A binder for the gp18 domain-containing baseplate plug protein of cyanophage Pam3 faces a mixed surface. The site's strands carry isoleucines and valines beside a lysine and a histidine, and its loops carry several acidic side chains. The chemical problem is to cover the nonpolar groups without depriving the polar ones of water or a partner.

The target sequence is: MIEIPLKGGAANAHQTFNIQLGDTYVDFTLNYVSYTDKPAWSMDISRDGAPLVNGAMLEPGCDVIQSYGAGIGKLIFIGAEVTLDNLGTDNHLVWVSE

The starting design, an 82-residue minibinder, is: SQEFKKDAARIILSLAKKAEEMSAEEIMAEFIRLLRKAGEKSPSTRRLAERISRQLERRAKEEGVKSSTEMLLLMARIVAQN

Folding the sequences together gives this model.
Amino acid sequence: MIEIPLKGGAANAHQTFNIQLGDTYVDFTLNYVSYTDKPAWSMDISRDGAPLVNGAMLEPGCDVIQSYGAGIGKLIFIGAEVTLDNLGTDNHLVWVSE
Amino acid sequence: SQEFKKDAARIILSLAKKAEEMSAEEIMAEFIRLLRKAGEKSPSTRRLAERISRQLERRAKEEGVKSSTEMLLLMARIVAQN
């Protein structure tokens, strides 16, 4: 299992990084979404420029990519509901193979 | 409370880091132990820890949870629901 390193705060309201999940490198993009009725963080994942996940919302207690059929395992979001500032500190995103 | 959910999340994360070396049953037992300890701060957190623990035991049995991964997901789901 690998924890995906997420950062909160206005300076990181748009963040991108590459990470190795098992034998596969993927690109993450996260955006804080302020046009909704409640705080939200949106996540996109791509491999070699090909989109695998677009617009997955980070909600506690979910495999947040379950519905996308991306074939890269599970991404489980754990902890408190998101705010702009608490991402990665009061909550955690965990990758599990399979 | 949000503070108790933070404590529960830290417990789940710590168990996730050890999950390859623990059975699903060992993970559940250790979660319940640590959650009850975290709940001792007040009568309300004690009651919440007990409610979560009972829900976890019941649902793990009903769903036939066998893998460490599925146990961790169930724990995260029950905490979010309470």

All structures and binding effects described here are computed, not measured.

The binder meets the target with two helices. On helix 1, K6 forms a salt bridge with target D90, A9 and I12 rest against target I78, L13 lies on target E3 and H92, and A19 meets target M1. On helix 4, T69, L72, L73 and A80 touch target V96, M1, I76 and P60, respectively. Each candidate is made by swapping binder residues in the running best, which is initially this design.

The first candidate carries K6->E in helix 1, and the predicted effect is negative. The lysine pairs with target D90, whereas glutamate sets one negative charge beside another. Trading attraction for repulsion probably explains the loss, and K6 stays.

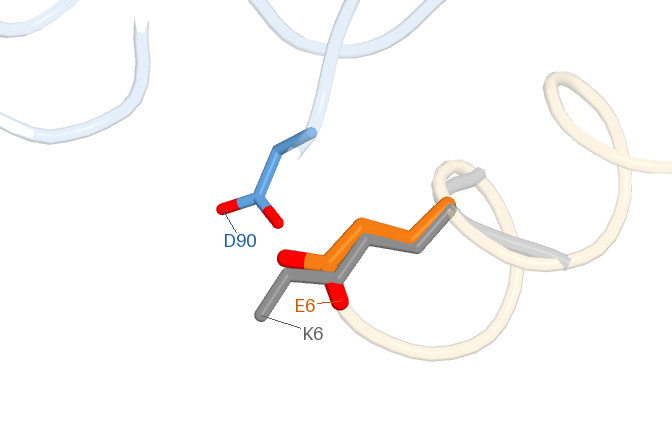
The K6->E swap is shown with the old side chain in gray, the new one in orange and target D90 in blue. Each close-up shows one of several predicted models, with close polar atoms joined by dashes; the discussion ignores those that don't recur across predictions.

Combining E20->W in helix 1 with T69->I in helix 4 has a roughly neutral predicted effect. E20 only grazes target M1, and the much larger tryptophan finds no lasting partner. Isoleucine keeps target V96 and adds target K74, but binder L13 loses target E3 and binder L72 loses target M1. These changes may cancel, and neither swap is kept.

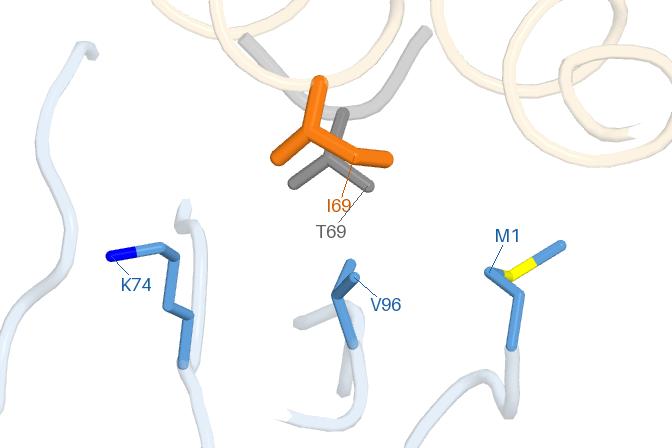
The T69->I swap is shown with target M1, K74 and V96.

For A9->V in helix 1 with R77->E in helix 4, the predicted effect is strongly negative. Beforehand, A9 sits against target I78 and R77 brushes target G61. Afterward, the binder cannot be placed reliably, so there are no new contacts to interpret. Branched valine might crowd a space suited to alanine, but the charge reversal could also be responsible. Both are dropped.

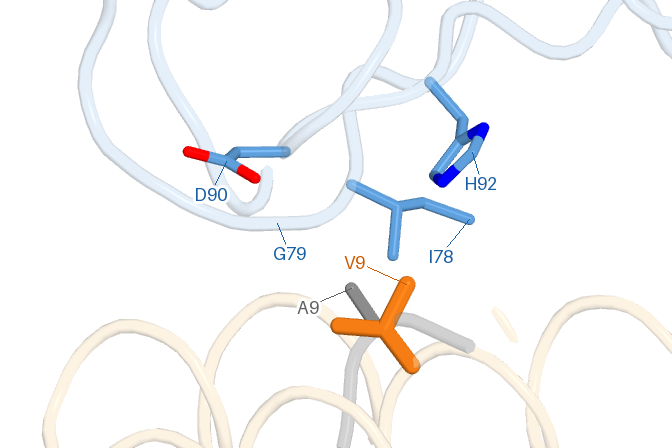
The A9->V swap appears with target I78, G79, D90 and H92.

The next candidate pairs L13->K in helix 1 with A80->S in helix 4, and its predicted effect is strongly negative. Binder L13 covers target E3 and H92, and binder A80 meets target P60, but with the swaps no dependable arrangement emerges. Making two nonpolar contacts polar plausibly raises the cost of burying them, though the blame cannot be divided. The starting design stands.

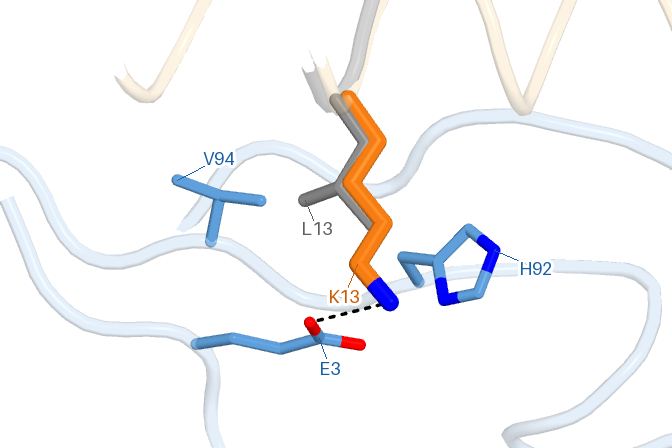
The L13->K swap appears with target E3, H92 and V94.

With Q2->V in helix 1 and L73->F in helix 4, the predicted effect is negative. Valine gives up the glutamine's faint contact with target A80. Phenylalanine retains the leucine's partner, target I76, and also reaches target D63 and K74. Elsewhere, binder R77 settles against target G61 while binder L13 loses target E3. The contacts offer no clear explanation, and the pair is discarded.

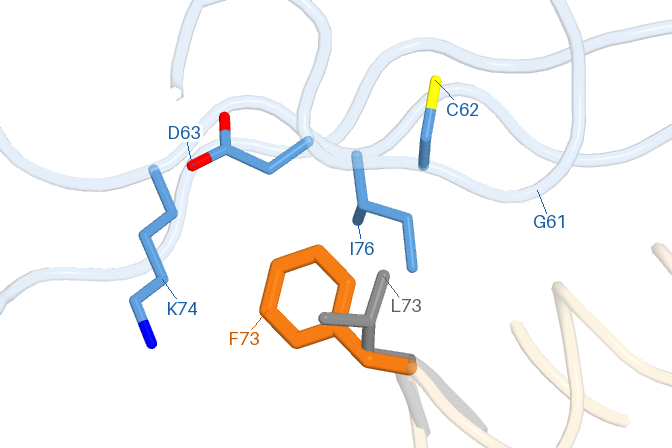
The L73->F swap is drawn with target G61, C62, D63, K74 and I76.

On its own, L73->E has a positive predicted effect. The binder shifts, and the glutamate lies against target M1 and V96 instead of target I76. Binder Q2 now meets target A80 and E81, hydrogen bonding to the latter's backbone, while binder I12, T69 and A80 leave target I78, V96 and P60, respectively. The benefit may therefore come from the new placement as a whole. This candidate becomes the running best.

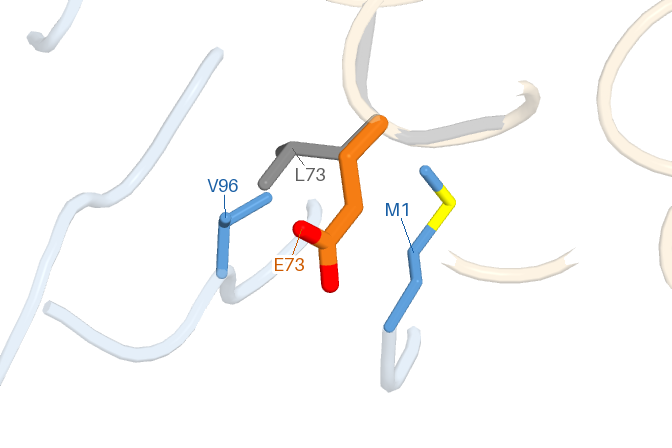
The L73->E swap is shown with target M1 and V96, with the old binder overlaid on the new pose.

Swapping Q2->M in helix 1 and L72->E in helix 4 gives a negative predicted effect. Methionine still touches target A80 but lacks the amide that bonds to the backbone of target E81. Glutamate keeps only a trace of the leucine's contact with target M1. Either loss could matter, and neither swap is retained.

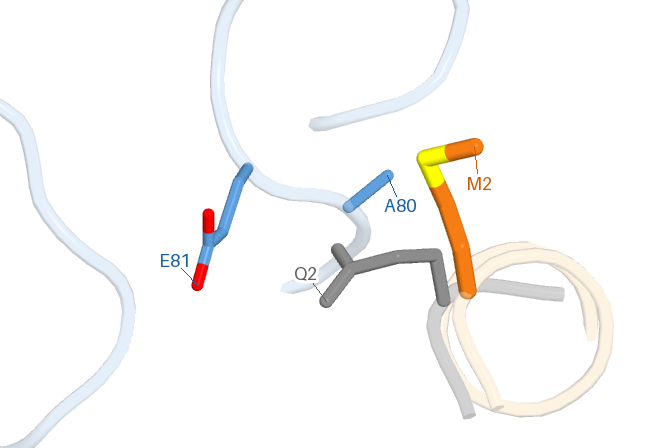
The Q2->M swap is drawn with target A80 and E81.

When R10->E and I12->M are made together in helix 1, the predicted effect is strongly positive. The arginine's salt bridge to target D90 and hydrogen bond to the backbone of target T89 give way to a glutamate that touches and hydrogen bonds to target H92. The longer, flexible methionine rests on target I78, which isoleucine scarcely reaches.

The binder also shifts again. Its T69 regains target V96, and its E73 moves from that valine to target K74 and I76, while its K5 and A80 lose contact with target G79 and G61. Either swap, or the repositioning, could supply the gain. Both swaps join E73 in the running best.

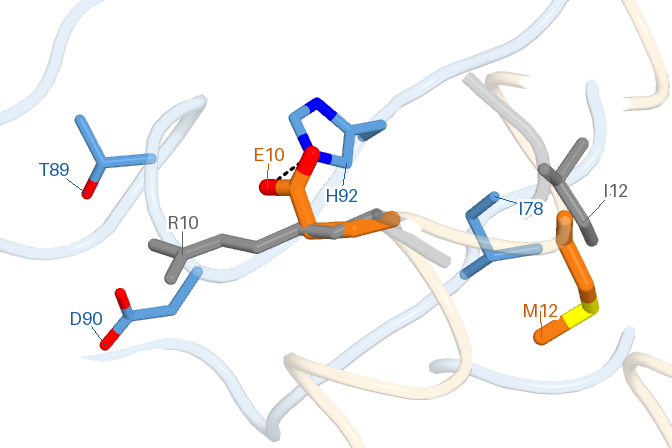
The R10->E and I12->M swaps appear with target I78, T89, D90 and H92.

The predicted effect of E73->A in helix 4 is strongly negative. The glutamate lies against target K74 and I76 and forms a salt bridge with the lysine. Alanine has no charge and hardly reaches the isoleucine, and binder Q2 also loses its packing against target E81. This position appears to need reach, polarity or both, so E73 stays.

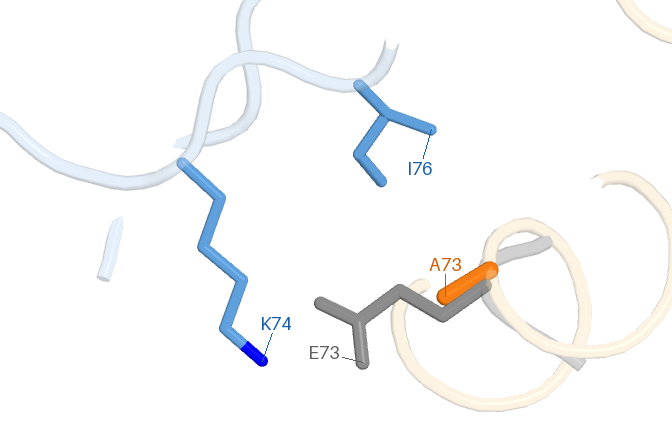
The E73->A swap is shown with target K74 and I76.

A candidate with only K5->L, in helix 1, shows a strongly negative predicted effect. The lysine merely skims target G79 and A80, yet with leucine the binder has no trustworthy placement. Such light contacts do not explain the result, although a positive charge may be useful near the target's acidic loops. K5 is retained.

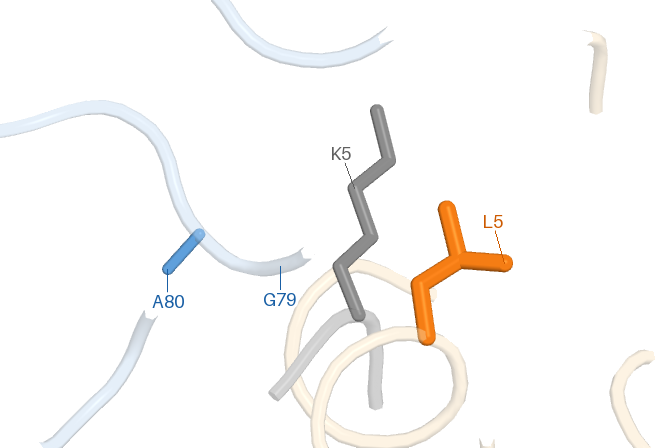
The K5->L swap is shown with target G79 and A80.

Together, A19->L in helix 1 and S68->D in helix 4 produce a positive predicted effect. Binder position 19 exchanges a glancing contact with target M1 for one with target V96, and position 68 has no steady partner before or after. Binder T69 gains target K74. These small changes leave the cause uncertain, and an influence on the binder's own helices is possible. Both swaps enter the running best.

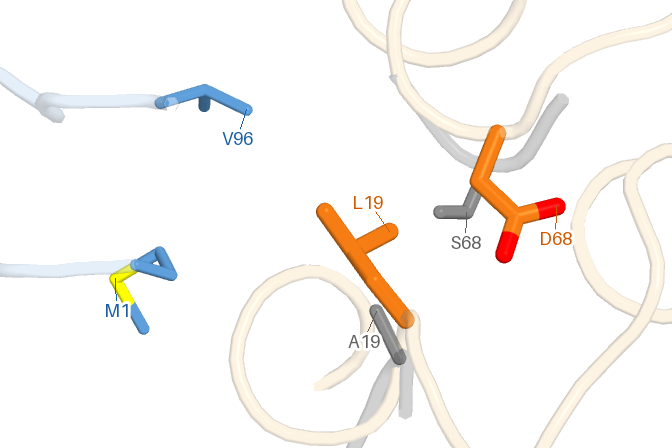
The A19->L and S68->D swaps appear with target M1 and V96.

For A16->Q in helix 1, the predicted effect is negative. Glutamine keeps the alanine's contact with target M1 and adds a hydrogen bond to its backbone. Binder L19 and L72 also gain that methionine, and binder L13 gains target I78. However, binder E10, L13 and K17 lose their packing against target H92, E3 and M1, respectively. The larger side chain may disturb how the helix sits, and A16 stays.

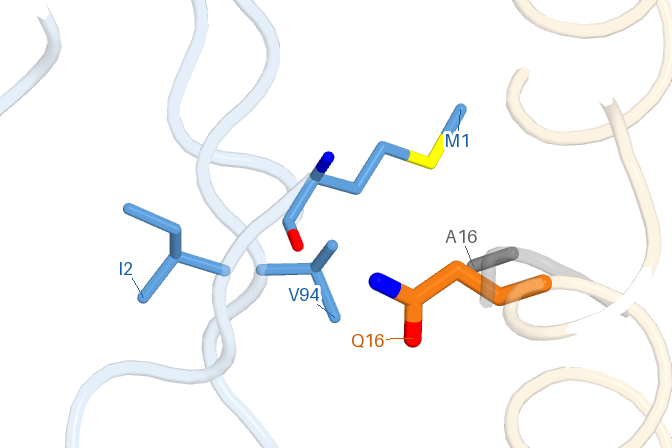
The A16->Q swap is drawn with target M1, I2 and V94.

The swap E73->Y in helix 4 is about neutral in its predicted effect. Tyrosine forfeits the salt bridge to target K74 but keeps target I76, reaches target C62 and D63, and hydrogen bonds to target Q66. Binder L72 and A76 lose target I76 and G61. A long side chain with a polar tip may thus matter more than charge. That also fits the poorer showing of alanine, leucine and phenylalanine, although the backgrounds differ and phenylalanine comes with a second swap. The running best keeps E73.

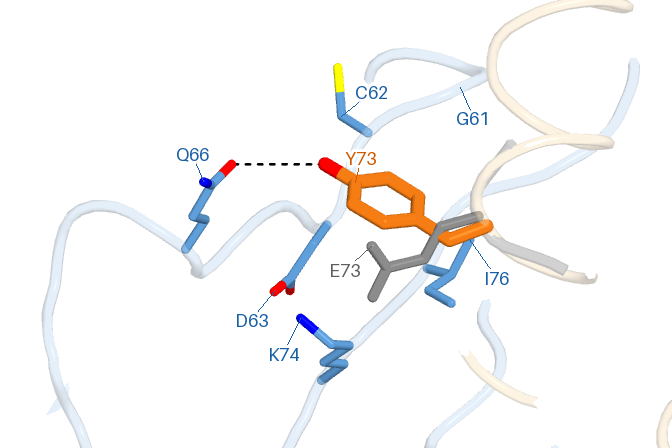
The E73->Y swap is drawn with target C62, D63, Q66, K74 and I76.

Pairing L13->K in helix 1 with R77->E in helix 4 yields a strongly negative predicted effect. Lysine preserves the leucine's contacts with target E3 and H92 and adds a salt bridge to the former, while either residue at binder position 77 only brushes target G61. Stripping water from the lysine may cost more than the bridge returns. Each swap appears in two failing candidates, but never alone, so neither is singled out. Both are rejected.

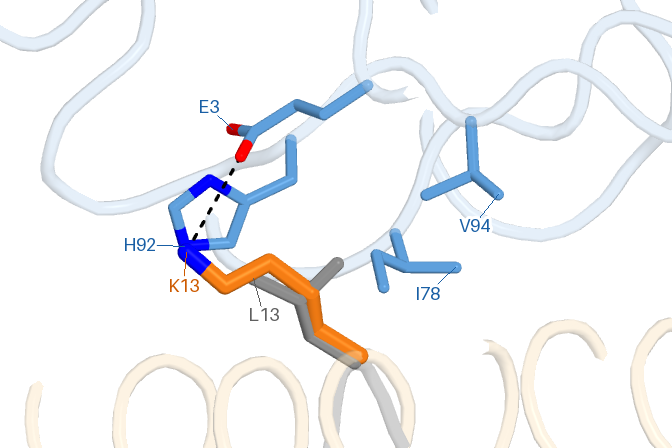
The L13->K swap is shown with target E3, I78, H92 and V94.

With E10->H in helix 1, the predicted effect is negative. Histidine makes only marginal contact with target T89 and H92, losing the glutamate's hydrogen bond to the latter. This single swap suggests that the bond contributes in its own right, and E10 remains.

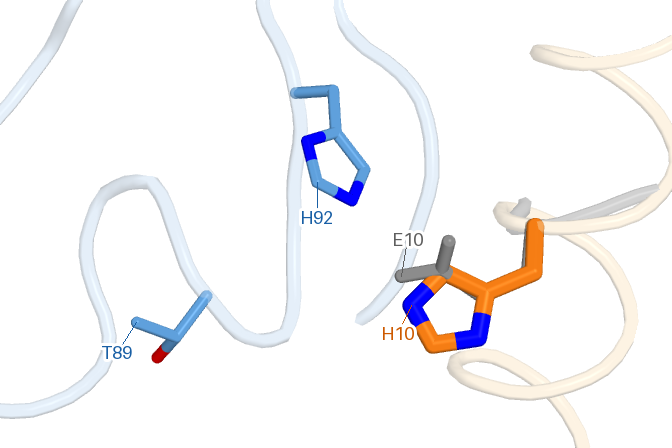
The E10->H swap appears with target T89 and H92.

A candidate bearing Q2->H in helix 1 and A80->V in helix 4 has a strongly negative predicted effect. Histidine loses target A80 and E81, including the backbone hydrogen bond, and only grazes target D90. Valine, like alanine, meets target P60. Binder L19, A76 and R77 gain contacts with target V96, I78 and G61, but binder K6, A9 and E10 lose packing against target D90, I78 and H92. Either swap might loosen the start of helix 1, and neither is kept.

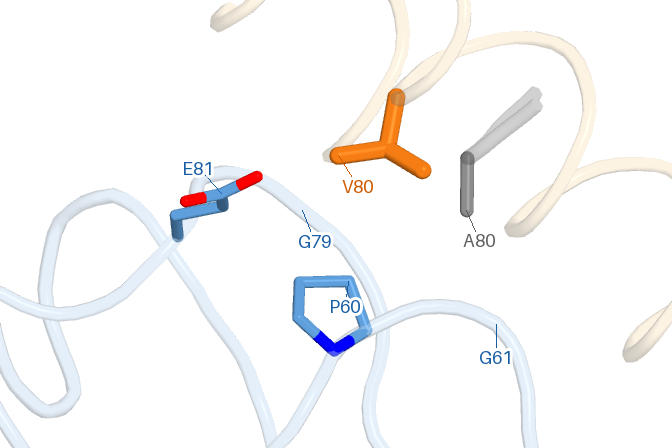
The A80->V swap appears with target P60, G61, G79 and E81.

The overall best carries R10->E, I12->M, A19->L, S68->D and L73->E. It is predicted to be far better than the starting design, and its interface is modelled with confidence.

Its sequence is: SQEFKKDAAEIMLSLAKKLEEMSAEEIMAEFIRLLRKAGEKSPSTRRLAERISRQLERRAKEEGVKSDTEMLELMARIVAQN

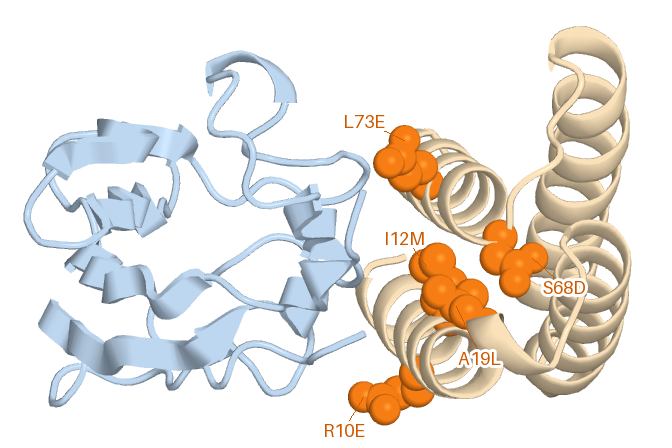
The whole final complex shows the target in pale blue and the binder in pale orange, with side chains that differ from the start as orange spheres.

Against this target, the predictions favor nonpolar contacts flanked by well-placed polar groups. On binder helix 1, small A9 and flexible M12 cover target I78, L13 lies over target E3 and H92, and small A16 joins K17 against target M1. Around them, the binder offers an amide at position 2 to the backbone of target E81, a positive charge at 6 to target D90, and a carboxylate at 10 to target H92. On helix 4, T69 and L72 cover target V96 and I76, the alanines at 76 and 80 fit against target G61 and P60, and position 73 does best with a long, polar-tipped side chain such as glutamate or tyrosine.

Single swaps in the binder argue against an acid at 6, leucine at 5, histidine at 10, glutamine at 16 and alanine at 73. Paired swaps warn, less specifically, against replacing binder Q2 or A80, enlarging A9, putting charge at 13 or 72, and reversing the charge at 77. An added hydrogen bond or salt bridge does not by itself improve predicted binding, so each must be weighed against the contacts it displaces.